# A nanobody against a phage tail length tape-measure protein

The starting design is a 112-residue nanobody that sits against a Caudoviricetes tail length tape-measure protein using its CDR loops and one face of its framework. The structures and binding effects described here all come from computation, not measurement.

Target sequence: MTEYKDLKMKYTENDIKEGTKLRCTKTIPEWWQLGKVYTVSLNDGILQITDDNGDGAYTDFMLDCLNGNYTTLSFEIVEE

Starting nanobody: EVQLVESGGGLVQAGGSLRLSCVASGITIGNHMMAWYRQPPGNERDWVATISKTKTKYADSVKGRFTVSRDNAKNTLYLQMNSLEPEDTATYYCWDRRRSIWGQGTLVTVSS

Backbone model:
């Protein structure tokens, strides 16, 4: 099967839900660790990812990281 | 509507100082993570400084010369820039991490 599902051109909100796992692939030091997997949580009705200092960021941030919109920060969605 | 507006940029001679301001509206900056970035002419946007509830961090190129701070009563983020060098010439942006919101930028030109 010539599946092209693995080629993702752009992530959207539909790709992120409670439990989605994001691996940090590029970071500013000390808030995210390179290679560490972070899990999206639902807090007060808001999906967020929480850095190692306890500071949260929302879906807008996650999408910009996933879609390559920062020079200093990047994540990838990982299975399971 | 959430908006970040930078100001305080301009032309300054090397060795001089400037203070940039970033006024937020529609969102309270409080103790949330905010940052300054800069984009030198013809280059990508580079990280300068980050402020969070408990910590500040600086790029190596600006440590000891730049200080990030905020005034919650004015809902304003600041960047104090001292001992400016021509290599600091850039458009400076403030950034709200939680919502991934950028300001429009303010130009700083440092002449030799």

Numbering is sequential along each chain, with no antibody scheme. In CDR3, R97 lies against target W32 and F61, forms a salt bridge with D51 and hydrogen-bonds to the backbone of D55. Binder R98 pairs its backbone with target Y58, while binder S100 hydrogen-bonds to target D64 and Y70. From CDR1 and CDR2, M33, K55 and K57 gather around target W31, and the framework meets target I28, Y70, T71 and T72.

Each design is built on, and compared with, the best so far, called the reference.

## Design 1: S52G and R97Y

S52G with R97Y is predicted to weaken binding greatly, and the complex cannot be modelled reliably. Binder S52 only grazes target W31 and D55, so the likelier cause is replacing the well-connected arginine with a rigid, uncharged ring.

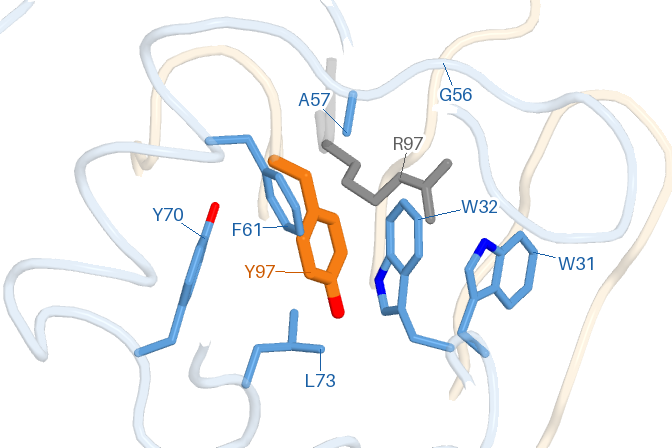
R97Y, with the old side chain gray, the new one orange and target residues, including W32 and F61, blue. Each close-up shows one of several predicted models, with close polar atoms joined by dashes; the discussion ignores those that don't recur across predictions.

## Design 2: R97L and R98K

Combining R97L and R98K sharply weakens predicted binding and leaves the nanobody's placement uncertain. Leucine could suit target W32 and F61 but offers D51 no polar partner. Lysine at 98 could in principle keep the backbone bond to target Y58, so suspicion falls on the leucine.

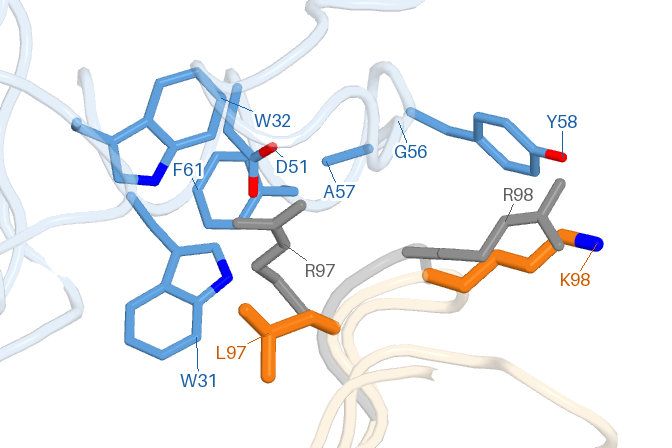
R97L and R98K laid onto the earlier pose, near target W32, D51, Y58 and F61.

## Design 3: S52Y and K55Y

With S52Y and K55Y, binding is expected to be far weaker. Both original residues border target W31, and two added rings may crowd it, though there is no dependable structure to check.

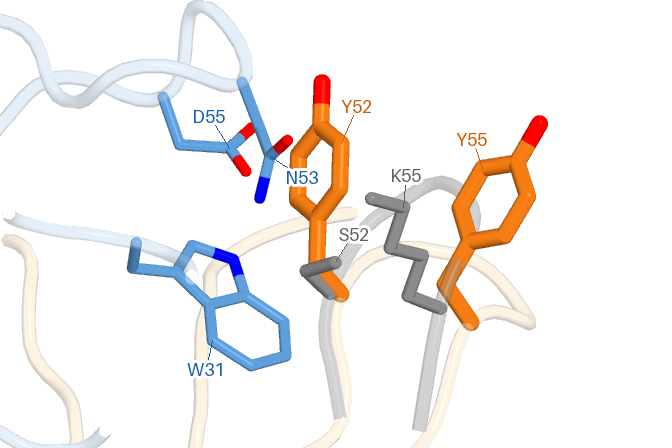
S52Y and K55Y laid onto the earlier pose, beside target W31, N53 and D55.

## Design 4: R98K and S100P

R98K plus S100P is predicted to weaken binding severely, and no clear binding mode emerges. Proline lacks the hydroxyl that serine presents to target D64 and Y70, and it may also distort CDR3.

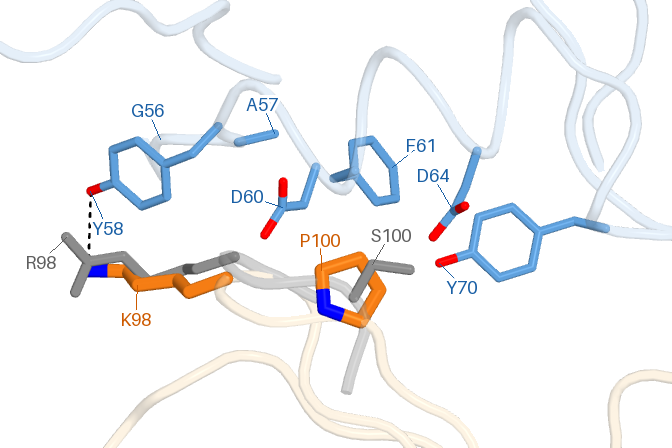
S100P and R98K with target Y58, D60, D64 and Y70.

## Design 5: K55G and K57W

K55G and K57W together weaken predicted binding. Glycine gives up the contact with target W31, while tryptophan keeps its own but loses the salt bridge to target E30. New contacts from binder K53 to target G54 and D55 apparently do not compensate.

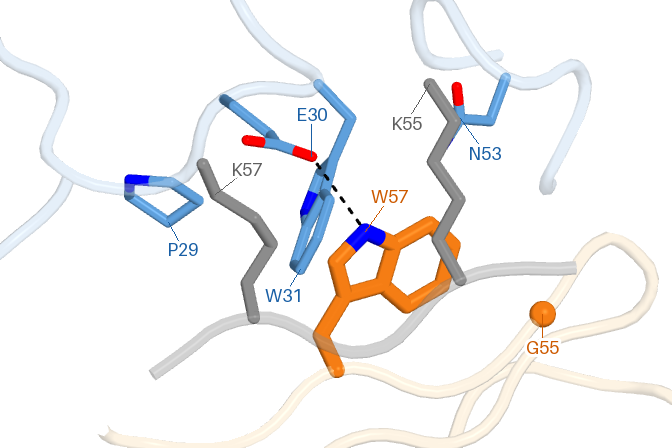
K57W and K55G near target E30, W31 and N53.

## Design 6: T50S

T50S alone is predicted to strengthen binding, and this design becomes the reference. The CDR2 threonine has no consistent target contact, whereas serine rests against target W31. Removing a methyl group while keeping the hydroxyl plausibly lets the indole settle closer.

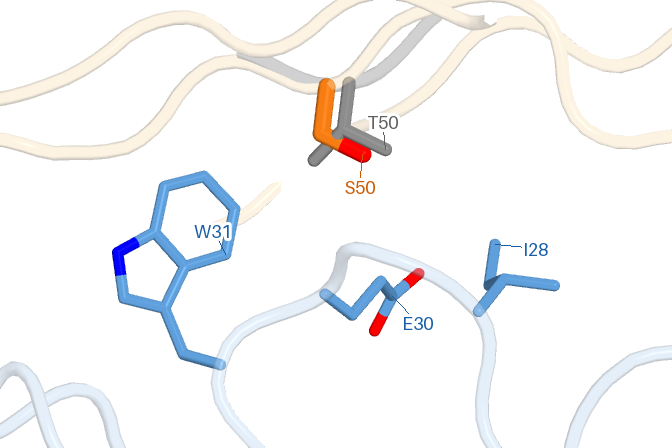
T50S beside target I28, E30 and W31.

## Design 7: K57E and R98G

Adding K57E and R98G is predicted to weaken binding. Glutamate hydrogen-bonds to target W31 but brings negative charge near target E30. Glycine preserves the backbone bond to target Y58 yet has no side chain to lay against it. Either cost could outweigh a new contact between binder W95 and target L73.

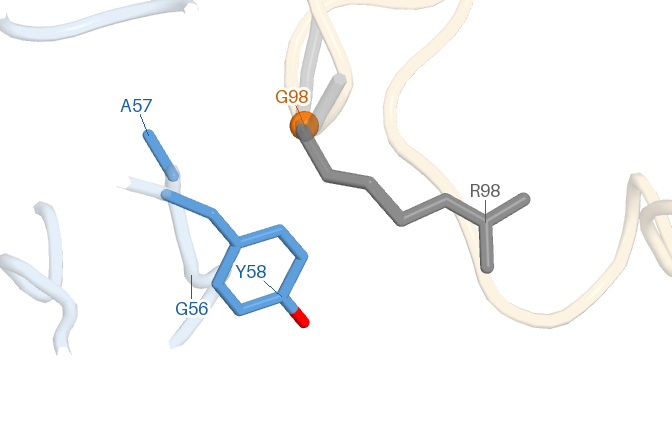
R98G alongside target G56, A57 and Y58.

## Design 8: S50H and S100R

S50H with S100R brings a large predicted loss of binding, with no trustworthy arrangement of the chains. Both serines sit directly against the target, S50 at W31 and S100 at D60, D64 and Y70. Bulk is a plausible problem at either site, even though arginine's charge complements the aspartates.

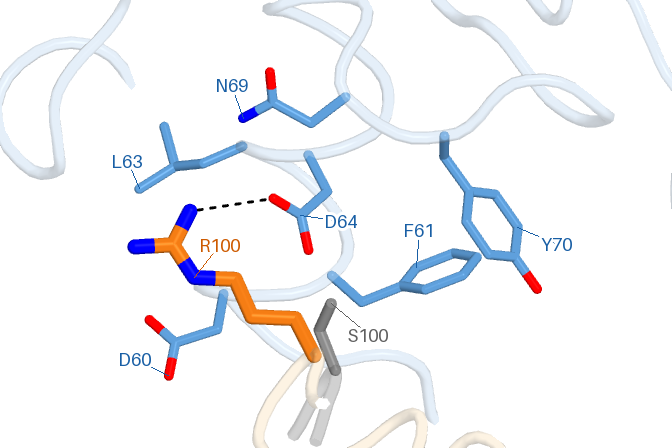
S100R among target D60, F61, D64 and Y70.

## Design 9: N31L and M33R

The CDR1 substitutions N31L and M33R are predicted to weaken binding greatly, and the interface is left unresolved. Binder N31 has no regular partner, but M33 leans on target W31. Replacing that nonpolar side chain with a charged one may be the larger cost.

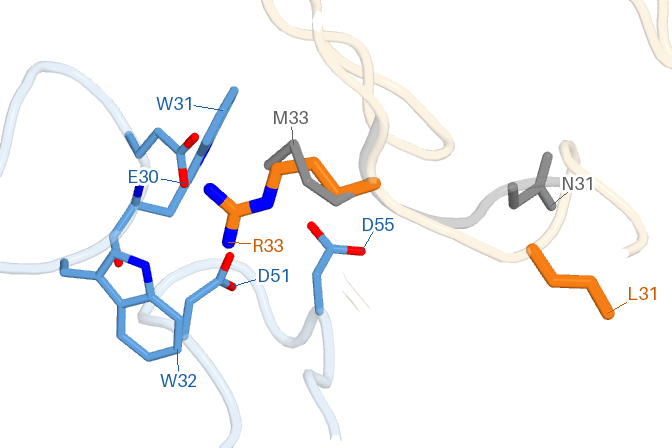
N31L and M33R laid onto the earlier pose, near target W31, W32 and D55.

## Design 10: R97K

R97K on its own makes predicted binding far weaker, and the nanobody cannot be placed with confidence. Positive charge is therefore not enough here. Lysine probably cannot reproduce the way arginine's flat, branched head reaches both target D51 and the D55 backbone beside two aromatic rings.

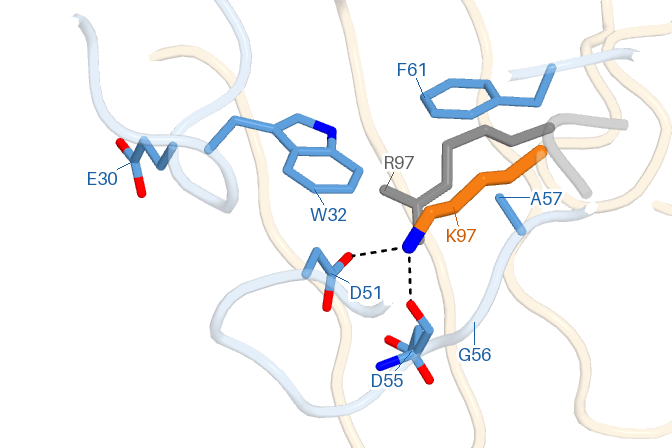
R97K with target W32, D51, D55 and F61.

## Design 11: R97E and R99G

For R97E with R99G, computed binding drops steeply and no reliable complex results. Glutamate would face the like charge of target D51, while glycine removes a side chain that touches target Y58. Both may contribute.

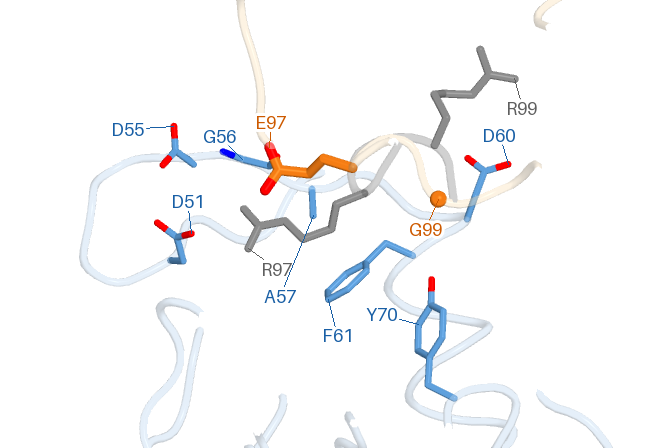
R97E and R99G laid onto the earlier pose, near target D51, D55 and F61.

## Design 12: K55R and R97Q

K55R and R97Q are predicted to strengthen binding, and both join T50S in the reference. Glutamine gives up the salt bridge but hydrogen-bonds to target W31, W32, D51 and the G56 backbone, fitting against W32, A57 and F61. Its amide both donates and accepts hydrogen bonds, which may suit a site offering a carboxylate and indole NH groups.

Meanwhile, binder position 55 trades a contact with target N53 for a salt bridge to E30. Binder M33 reaches target D55 and binder K57 bonds to the target P29 backbone, although S50 loses touch with target W31. The gain cannot be assigned to either substitution alone.

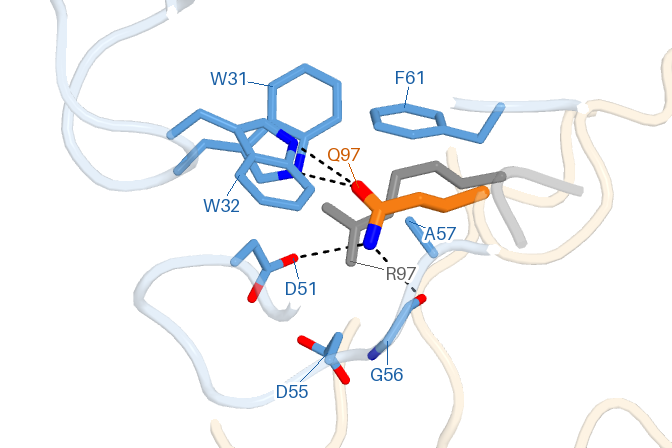
R97Q among target W31, W32, D51, G56 and F61.

## Design 13: R55F and S100T

R55F paired with S100T is predicted to weaken binding greatly. Phenylalanine meets target W31 and N53 but forfeits the E30 salt bridge. Threonine keeps the hydrogen bond to target D64 and loses the one to Y70, perhaps because its methyl reorients the hydroxyl. Other contacts shift too, with binder W47 moving from target I28 to P29.

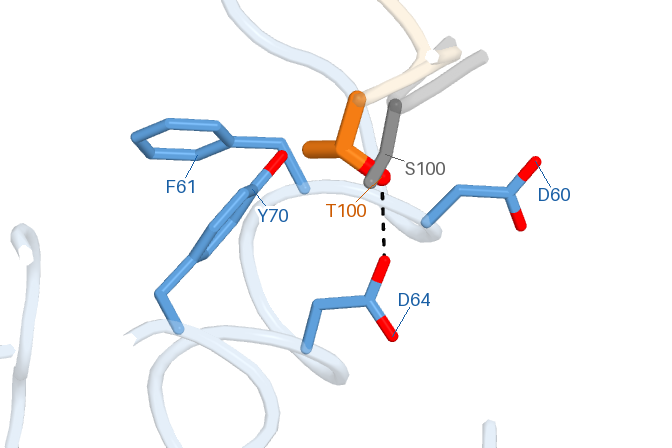
S100T beside target D60, F61, D64 and Y70.

## Design 14: R55K and R98K

R55K with R98K strengthens predicted binding, giving a new reference. The restored K55 lies against target W31, as do binder S50 and S52, although Q97 loses its hydrogen bond to that tryptophan. K98 keeps both kinds of contact with target Y58 and adds a hydrogen bond to the target G56 backbone.

Either substitution may be responsible, but the result suggests that the losses in designs 2 and 4 owe more to R97L and S100P than to R98K.

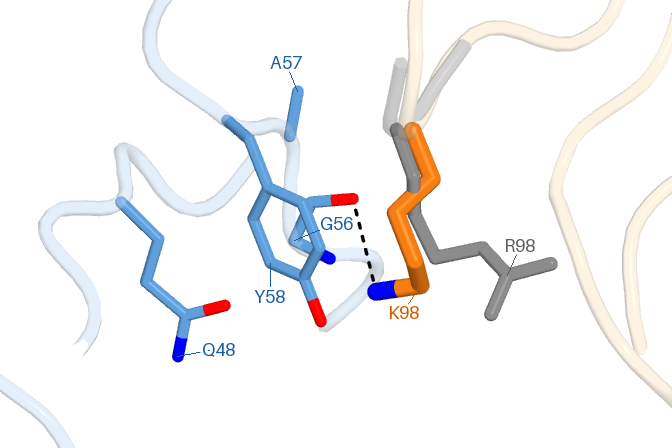
R98K with target Q48, G56, A57 and Y58.

## Design 15: N31D and S50T

Predicted binding weakens with N31D and S50T. Binder position 31 only brushes target D55 before and after, whereas threonine at 50 nearly loses target W31. The contact from binder W47 to target P29 and the bond from K98 to target G56 also disappear. This fits the preference for serine in design 6, though the added negative charge may contribute.

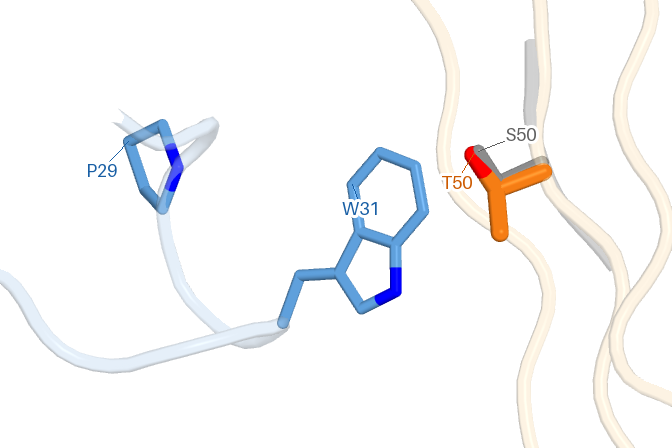
S50T next to target P29 and W31.

## Design 16: K55R and S100T

K55R combined with S100T is predicted to weaken binding severely, leaving no credible model of the complex. Arginine at 55 is tolerated in design 12, while both designs carrying T100 fare badly. That points to disturbance of serine's fit at target D64 and Y70, without isolating it.

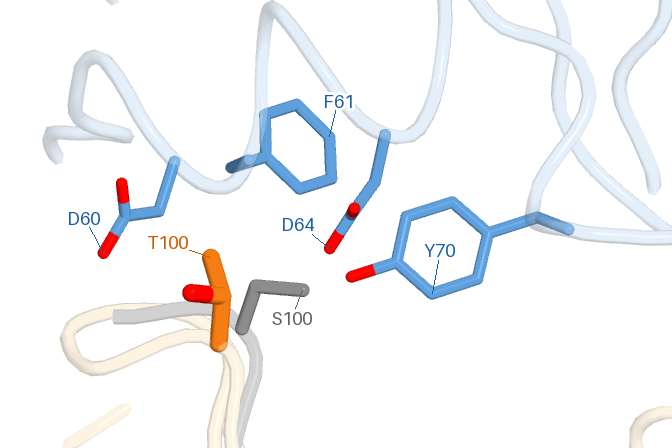
S100T with target D60, F61, D64 and Y70.

## The resulting nanobody: T50S, R97Q and R98K

Design 14 is the best overall, differing from the start by T50S, R97Q and R98K. Its interface is modelled with confidence, and it is predicted to bind far more strongly than the starting design.

Final nanobody: EVQLVESGGGLVQAGGSLRLSCVASGITIGNHMMAWYRQPPGNERDWVASISKTKTKYADSVKGRFTVSRDNAKNTLYLQMNSLEPEDTATYYCWDQKRSIWGQGTLVTVSS

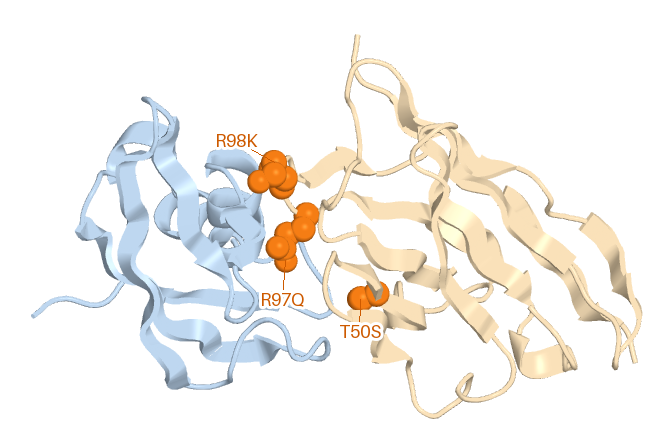
The whole final complex, with the target pale blue, the binder pale orange and the side chains of S50, Q97 and K98 as orange spheres.

## What this target wants from a binder

The predictions favor well-placed hydrogen bonds in CDR3. At binder position 97, glutamine or arginine suits the site formed by target W32, D51 and F61, whereas designs with lysine, leucine, tyrosine or glutamate fare poorly. Position 98 does best with a long side chain, lysine in the best design, alongside its backbone bond to target Y58. Position 100 favors serine facing target D64 and Y70, although its replacements appear only in paired substitutions.

Around target W31, the favored binder has small serines at 50 and 52, methionine at 33 and flexible basic residues at 55 and 57, within reach of target E30. Binder Y37, E44, R45, W47, W95 and W102 supply further contacts but are never varied. The predictions argue against crowding target W31 with rings, placing acids near the target's carboxylates, and replacing contacting side chains with glycine or proline.